Biochemist: A lysine on a loop of phenol hydroxylase from Actinomycetes stands out at this site, ringed by aspartates from our starting nanobody.

The target sequence is: MAIKSLGEYNFPSRSAAENYGDDQLVSVWFQDTLWFAAPVMFRAPRAMTWAEFKDQLFVPFAEEDPDYDPAAGRTWTLHGKPFEPQDGQSLADLGVRHKDVIGTRVAA

The starting binder is: EVQLVESGGGLVQPGGSLRLSCAASGFTISDDDMSWVRQAPGKGLEWIGRIDDDDDINYNPSLKSLVTISRDNSKNTLYLQMNSLRAEDTATYYCAKDYDFYHFILIGAYFGYWGQGTTVTVSS

The two are predicted to dock like this:
Amino acid sequence: MAIKSLGEYNFPSRSAAENYGDDQLVSVWFQDTLWFAAPVMFRAPRAMTWAEFKDQLFVPFAEEDPDYDPAAGRTWTLHGKPFEPQDGQSLADLGVRHKDVIGTRVAA
Amino acid sequence: EVQLVESGGGLVQPGGSLRLSCAASGFTISDDDMSWVRQAPGKGLEWIGRIDDDDDINYNPSLKSLVTISRDNSKNTLYLQMNSLRAEDTATYYCAKDYDFYHFILIGAYFGYWGQGTTVTVSS
Repeated sequence: MAIKSLGEYNFPSRSAAENYGDDQLVSVWFQDTLWFAAPVMFRAPRAMTWAEFKDQLFVPFAEEDPDYDPAAGRTWTLHGKPFEPQDGQSLADLGVRHKDVIGTRVAA
Repeated sequence: EVQLVESGGGLVQPGGSLRLSCAASGFTISDDDMSWVRQAPGKGLEWIGRIDDDDDINYNPSLKSLVTISRDNSKNTLYLQMNSLRAEDTATYYCAKDYDFYHFILIGAYFGYWGQGTTVTVSS
């Protein structure tokens, strides 16, 4: 990285992991709604617990969909495979990595 | 002025292949997240995949074996290669530019710019 390029400012890509320190980019794909056409990207600490992720990032955003039902159970996927995140696990514990996409839908 | 123009749609037989193009102007496609999205008649939007400014690609897992996203930066053009097409792949296909991929809590990914779409019909 050429920090001293004072007349022209060159960055690596805006999404590169080194730009985020102890945080990462994580997306949530709402698989069963028309409200979000593509995964919604968040910046989240790798150490954030699943409970914190849901409460601070997922729920406030999901509530923008007028059809969101907070009482409905949800299923989750990571890397296209079902997984069962527990509230006390961090994103790192869950194996969530930079630029991963977590899928979600309302349980049947 | 940001513009996205999809092309390459048409009638194709089941099992066939098709490559869609998305010509971009008003911005450099390698600088932003770009997505392909489709909408089958009478259905909601379905995300196909996303390519970011690092050339990292996330695919809808149910479509991953059927599609490949790429881009040609010299032509400022995004591509969607589709193979082994089936009747359920009949849809209007859109490319979209992520409006706000640095939003770190507030908004997430919105598509602020969409093309008009190109229609693919898979029929025997």

Structural biologist: All structures and binding changes here are computed, with nothing measured at the bench. Numbering runs sequentially along each chain, without an antibody scheme. Each step starts from the best design so far, the parent.

Biochemist: Tell me whether lysine in place of the binder's Arg50, in CDR2, affects binding.

Structural biologist: It seems to: predicted binding weakens sharply. Arg50 hydrogen-bonds to Ser27 on a target strand, while the lysine variant cannot be placed reliably on the target. Positive charge alone is apparently insufficient, so arginine's reach or flat guanidinium group may matter. Arg50 stays.

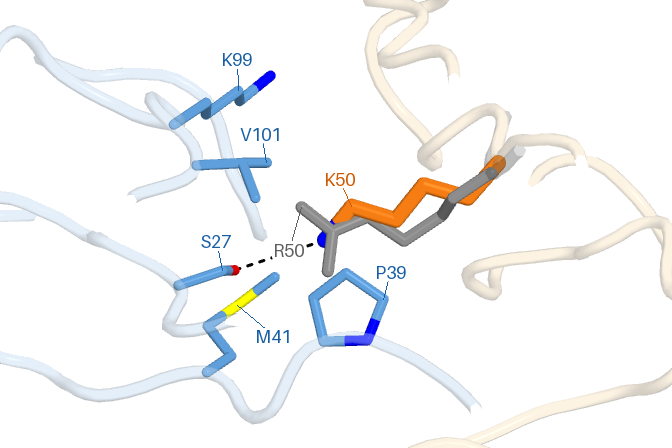
Lysine (orange) in place of Arg50 (gray), with target Ser27, Pro39 and Met41 among the residues in blue. The close-ups each come from a single predicted structure, whose polar contacts are dashed; the text follows the consensus of the predictions, so the two can differ.

Biochemist: What happens when CDR1 carries phenylalanine in place of Asp33?

Structural biologist: Predicted binding improves greatly. Aspartate only grazes target Met41, whereas the ring rests against both Met41 and Ser15. A large nonpolar side chain probably suits the methionine better than a small charged one. Binder Tyr102 loses a hydrogen bond to the target's Arg14 backbone, and binder Phe111 leaves target Ala38, but this variant becomes the parent.

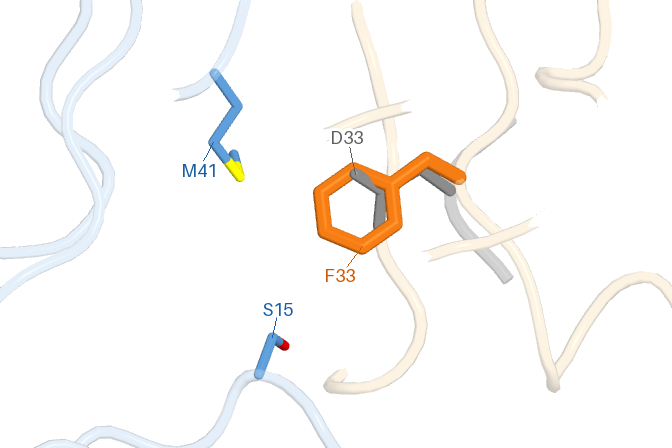
Phenylalanine in place of Asp33, beside target Ser15 and Met41.

Biochemist: With leucine in place of Asp32, proline of Asp54, asparagine of Phe101 and arginine of Leu106, across the binder's CDRs, would the complex be more or less stable?

Structural biologist: Much less stable, as modelled. Arg106 gains a salt bridge to target Glu64 and lies against Phe42 and Phe61. The other swapped positions let go of the target: Asp32 had paired with Arg14, Asp54 with Ser13 and Lys99, and Phe101 had touched Arg14, Ser15 and Leu25. Those losses plausibly outweigh the gain, though no single swap can be blamed. The parent stands.

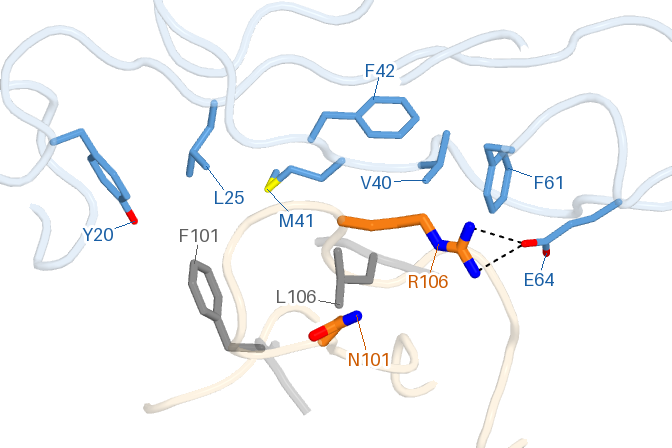
Arginine in place of Leu106 and asparagine in place of Phe101, with target Leu25, Phe42, Phe61 and Glu64.

Biochemist: Is the variant with glutamine in place of Asn58, in CDR2, a stronger or weaker binder than the parent?

Structural biologist: Neither, it is predicted to be about on par. Both amides lie against target Val101. The longer one loses a hydrogen bond to the target's Lys99 backbone, perhaps offset by a new one from binder Arg50 to the target's Pro39 backbone. Asn58 is kept.

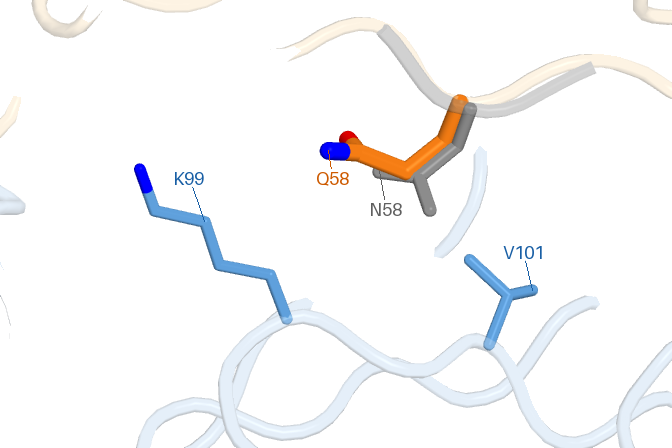
Glutamine in place of Asn58, near target Lys99 and Val101.

Biochemist: Suppose I claim the binder improves with asparagine in place of Arg50 and arginine of Asp53 in CDR2, plus glycine of Leu106 and tyrosine of Ile107 in CDR3. Agree or disagree?

Structural biologist: Disagree; it is predicted to bind far worse and is dropped. With no trustworthy arrangement, its contacts are unknown. In the parent, Arg50 bonds to target Ser27 and Asp53 to target Arg14 and Ser15, while the CDR3 pair makes only glancing contact. An arginine facing Arg14 could be repelled, but that effect isn't isolated.

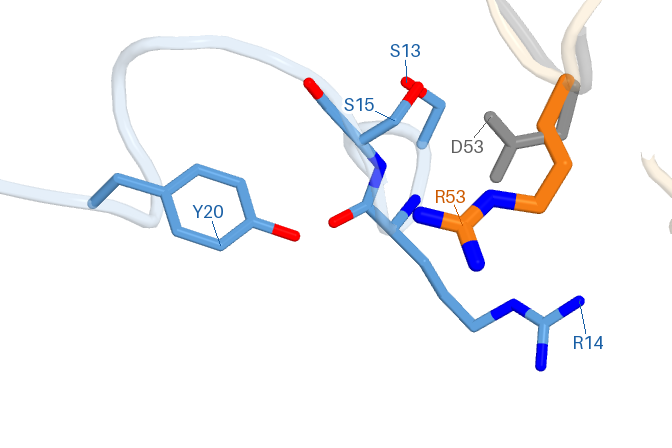
Arginine in place of Asp53, overlaid on the parent's pose, with target Ser13, Arg14, Ser15 and Tyr20.

Biochemist: Tell me whether binding changes when the binder has leucine in place of Phe33, glutamate of Asp53, histidine of Asp54 and isoleucine of Tyr110.

Structural biologist: It seems to: computed binding falls steeply, and no dependable complex emerges. The swaps remove the ring on target Met41 and the CDR3 ring on target Trp35 and Phe36, and alter the aspartates holding the target's Ser13 to Ser15 loop. Any of these could contribute. The parent is unchanged.

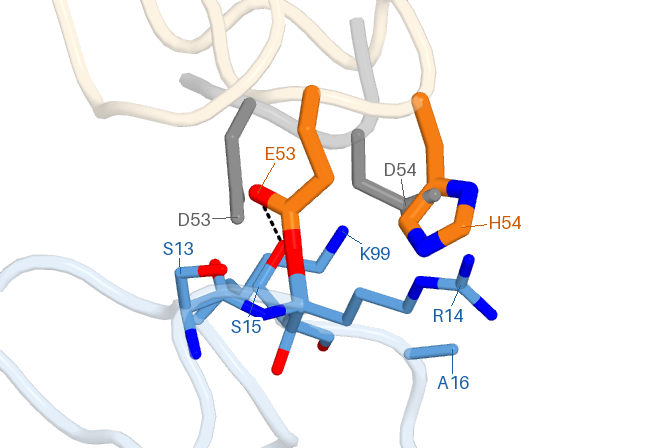
Glutamate in place of Asp53 and histidine in place of Asp54, with target Ser13, Arg14, Ser15 and Lys99.

Biochemist: What happens when CDR3 carries proline in place of Phe104, alanine of Gly108, glycine of Ala109 and arginine of Tyr110?

Structural biologist: Binding is expected to improve, and all four swaps enter the parent. Position 108 goes from brushing the target to a backbone hydrogen bond with its strand residue Met41. Position 110 trades packing on target Trp35 and Phe36 for a salt bridge with Glu64 on a helix. Position 109 loosens against target Ala38, and 104 remains peripheral. Binder Arg50 also engages target Pro39. The new backbone and charge pairings are plausible causes, but the credit belongs to the set.

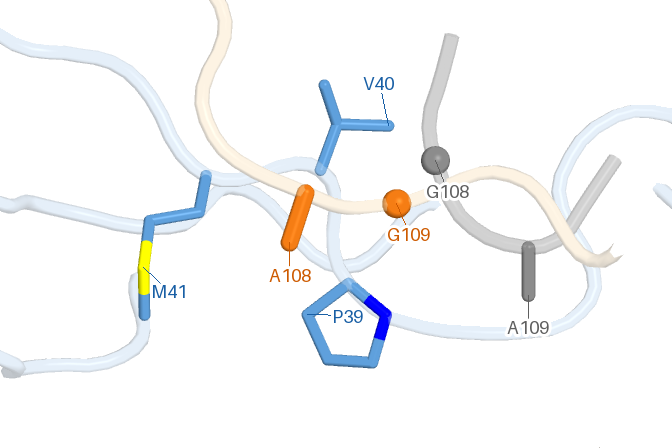
Alanine in place of Gly108 and glycine in place of Ala109, with the earlier binder overlaid on the new pose beside target Pro39, Val40 and Met41.

Biochemist: If the binder took glutamate in place of both Asp54 and Asn58, aspartate in place of Tyr102 and isoleucine of Leu106, would the complex be more or less stable?

Structural biologist: Less stable, by prediction, so none is kept. Glu54 retains the salt bridge to target Lys99, but Glu58 lacks the bond to that lysine's backbone. In CDR3, Asp102 gives up the tyrosine's packing on target Arg14, and Ile106 keeps target Phe42 but loses Phe61. Extra negative charge apparently cannot make up for the lost fit.

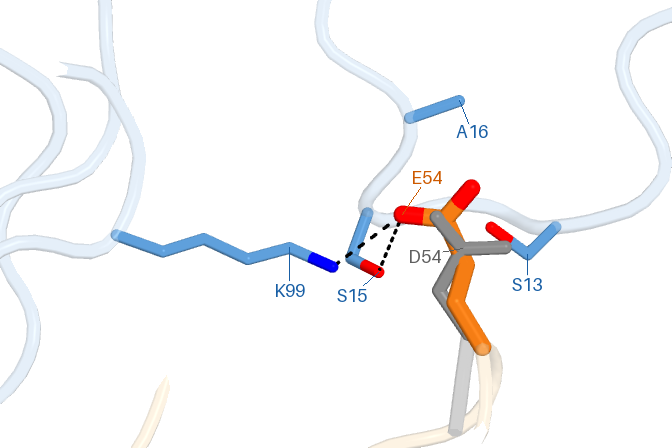
Glutamate in place of Asp54, with target Ser13, Ser15, Ala16 and Lys99.

Biochemist: Is the binder stronger or weaker with histidine in place of Asp52, in CDR2?

Structural biologist: Neither, the prediction is about level. Histidine leans on target Lys99 where aspartate made a salt bridge, and binder Asp54 loses its hydrogen bond to target Ser13. The binder's Asp54 and Asp56 may be enough to satisfy the lysine's charge. Asp52 stays.

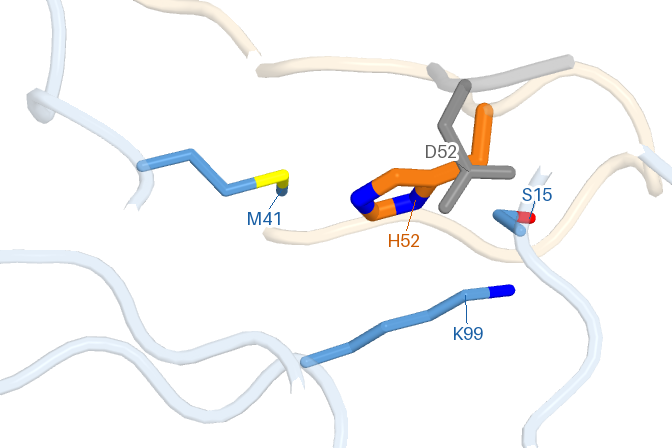
Histidine in place of Asp52, with target Ser15, Met41 and Lys99.

Biochemist: My claim is that valine in place of Ile105, in CDR3, makes a better binder. Agree or disagree?

Structural biologist: Disagree; modelled binding is about equal. Both make a backbone hydrogen bond with target Arg43, and valine also touches target Leu57. A main-chain contact probably tolerates either of these similar branched side chains. The parent keeps Ile105.

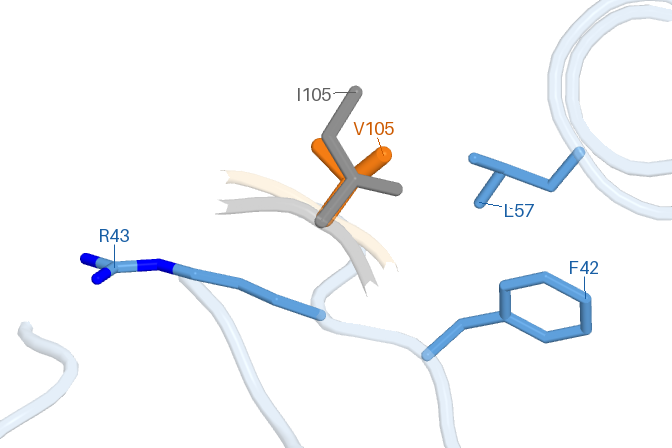
Valine in place of Ile105, with target Phe42, Arg43 and Leu57.

Biochemist: Tell me whether glutamine in place of Asp56, in CDR2, affects binding.

Structural biologist: It seems to: predicted binding weakens. Glutamine still touches target Lys99 but cannot form the salt bridge, and binder Asn58 loses its bond to that lysine's backbone. Charge appears to matter more here than at binder position 52, so acids around one lysine need not be equivalent. Asp56 remains.

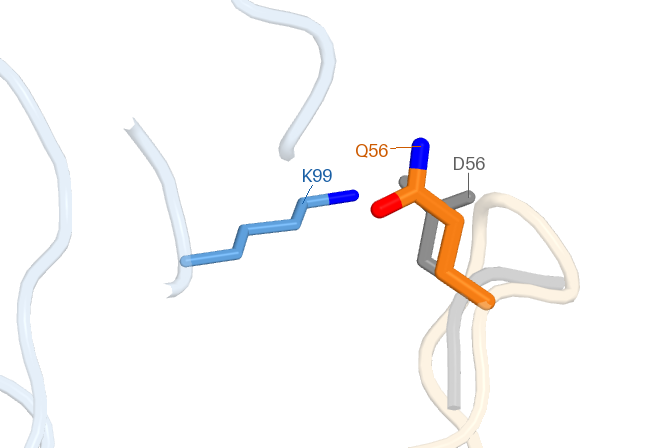
Glutamine in place of Asp56, beside target Lys99.

Biochemist: What happens when CDR3 carries valine in place of Ala108?

Structural biologist: Binding probably stays level, according to the prediction. The backbone hydrogen bond with target Met41 gives way to packing against the same residue, which may be a roughly even trade. Ala108 is retained.

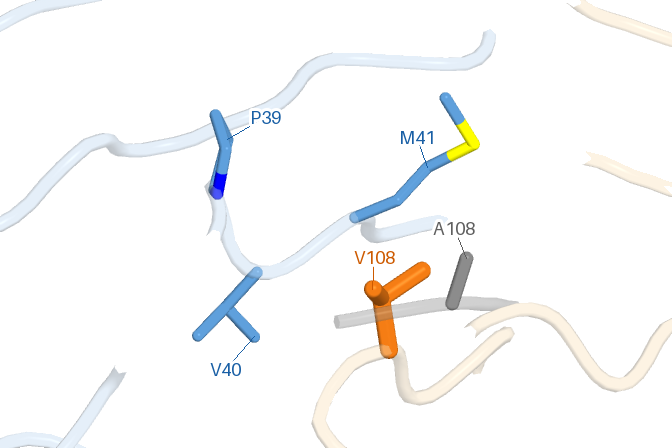
Valine in place of Ala108, with target Pro39, Val40 and Met41.

Biochemist: If leucine went into CDR3 in place of Phe111, would the complex be more or less stable?

Structural biologist: More stable, as computed, and this becomes the parent. Either side chain covers target Ala37 and Ala38, so the local contacts don't explain the gain. Binder Ile107 newly rests against target Arg43, hinting that the smaller leucine lets CDR3 settle better.

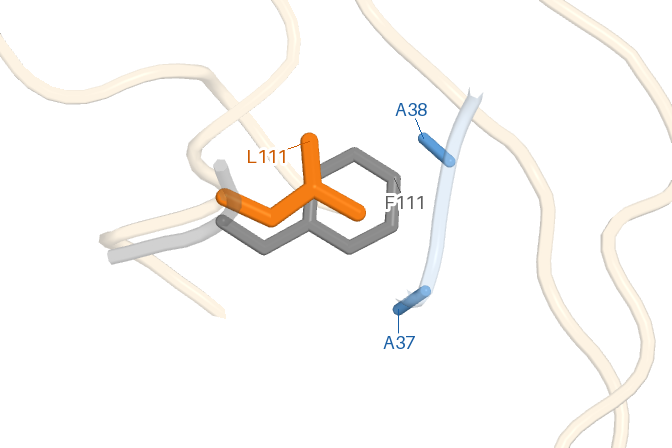
Leucine in place of Phe111, beside target Ala37 and Ala38.

Biochemist: Is the binder stronger or weaker with glutamine in place of Asp52, tyrosine in place of both Asp53 and Ala108, and lysine in place of Arg110?

Structural biologist: Much weaker in the prediction, with no credible placement, so the parent holds. Its Asp52, Asp53 and Arg110 form salt bridges with target Lys99, Arg14 and Glu64 respectively, and its Ala108 sits against target Met41. Lost acids and crowding by the tyrosines are both possible causes, which this step cannot separate.

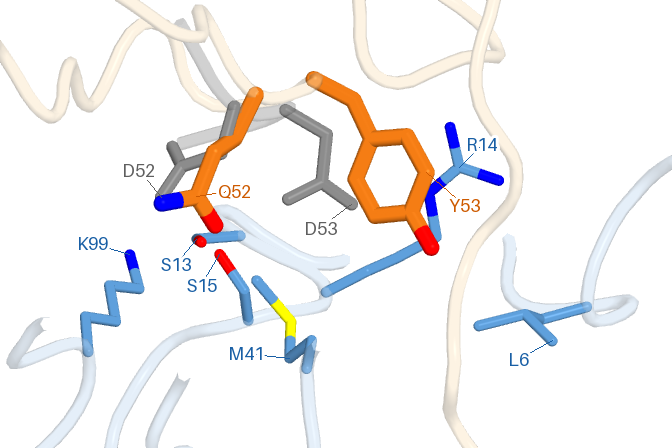
Tyrosine in place of Asp53 and glutamine in place of Asp52, with target Ser13, Arg14, Ser15, Met41 and Lys99.

Biochemist: Say I claim that phenylalanine in place of the binder's Arg50 improves on the parent. Agree or disagree?

Structural biologist: Disagree; it is expected to bind worse. The ring lies on target Pro39 and Met41 but cannot replace arginine's hydrogen bonds to Ser27 and the Pro39 backbone. Binder Asn58 also loses its bond to target Lys99. Given the sharper drop with lysine earlier, Arg50 may supply both a flat shape and well-placed hydrogen bond donors. It stays.

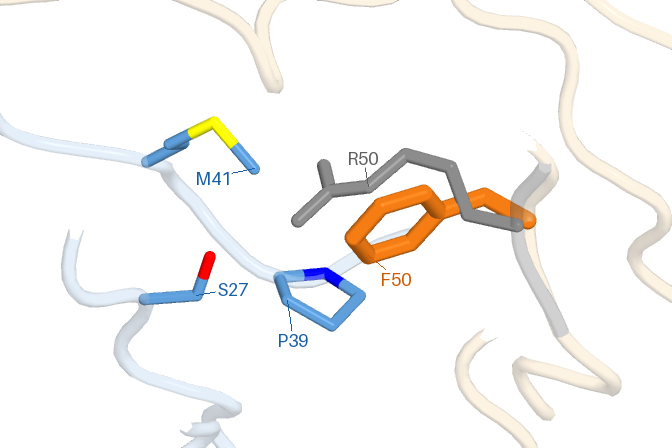
Phenylalanine in place of Arg50, with target Ser27, Pro39 and Met41.

Biochemist: Tell me whether histidine in place of Asp53, in CDR2, affects binding.

Structural biologist: It seems to: modelled binding weakens. Aspartate forms a salt bridge with target Arg14 and hydrogen-bonds to the Ser15 side chain and the backbone of both. Histidine merely rests against them, and binder Phe33 slips off target Ser15. A new salt bridge from binder Asp31 to Arg14 apparently doesn't compensate. A compact carboxylate likely fits this loop better, and Asp53 is kept.

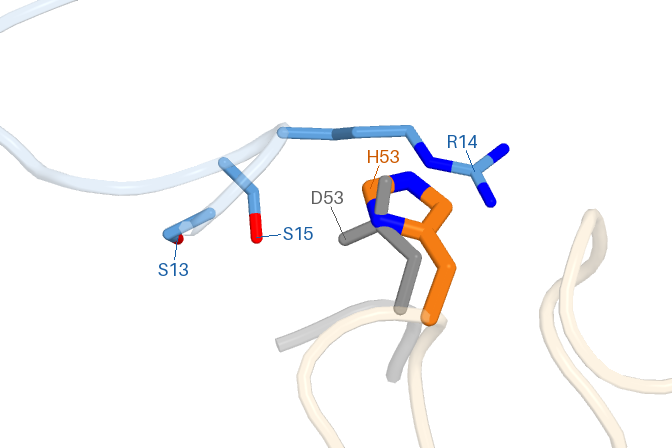
Histidine in place of Asp53, with target Ser13, Arg14 and Ser15.

Biochemist: Which design comes out best overall?

Structural biologist: The one carrying Phe33, Pro104, Ala108, Gly109, Arg110 and Leu111. It is predicted to bind far better than the start, with a confidently modelled interface.

Its sequence is: EVQLVESGGGLVQPGGSLRLSCAASGFTISDDFMSWVRQAPGKGLEWIGRIDDDDDINYNPSLKSLVTISRDNSKNTLYLQMNSLRAEDTATYYCAKDYDFYHPILIAGRLGYWGQGTTVTVSS

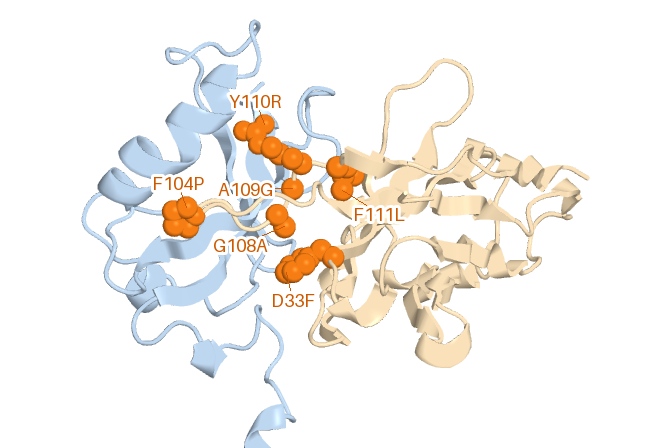
The whole final complex, with the target pale blue, the binder pale orange and side chains that differ from the start as orange spheres.

Biochemist: So what does this target want from a binder?

Structural biologist: The predictions favor short acids in CDR2, especially Asp53 against the target's Arg14 loop and Asp56 against its Lys99. Binder Asp54 and Asn58 support that network, though 58, like 52, tolerates the lone swap tried. Binder position 50 does best with arginine, reaching target Ser27 and Pro39, and position 33 with an aromatic ring over target Met41.

In CDR3, they favor a backbone from Ile105 to Ala108 that pairs with target Met41 and Arg43, nonpolar Leu106 on target Phe42 and Phe61, and Leu111 over target Ala37 and Ala38. Arg110 facing target Glu64 belongs to a favorable set but is never tested alone. The framework's Trp47 and Trp114 add nonpolar packing around target Trp29 and Ala37.

They disfavor lysine or phenylalanine at binder position 50, histidine at 53, a neutral amide at 56, and combined swaps that strip established contacts from the target's Arg14 loop and Lys99.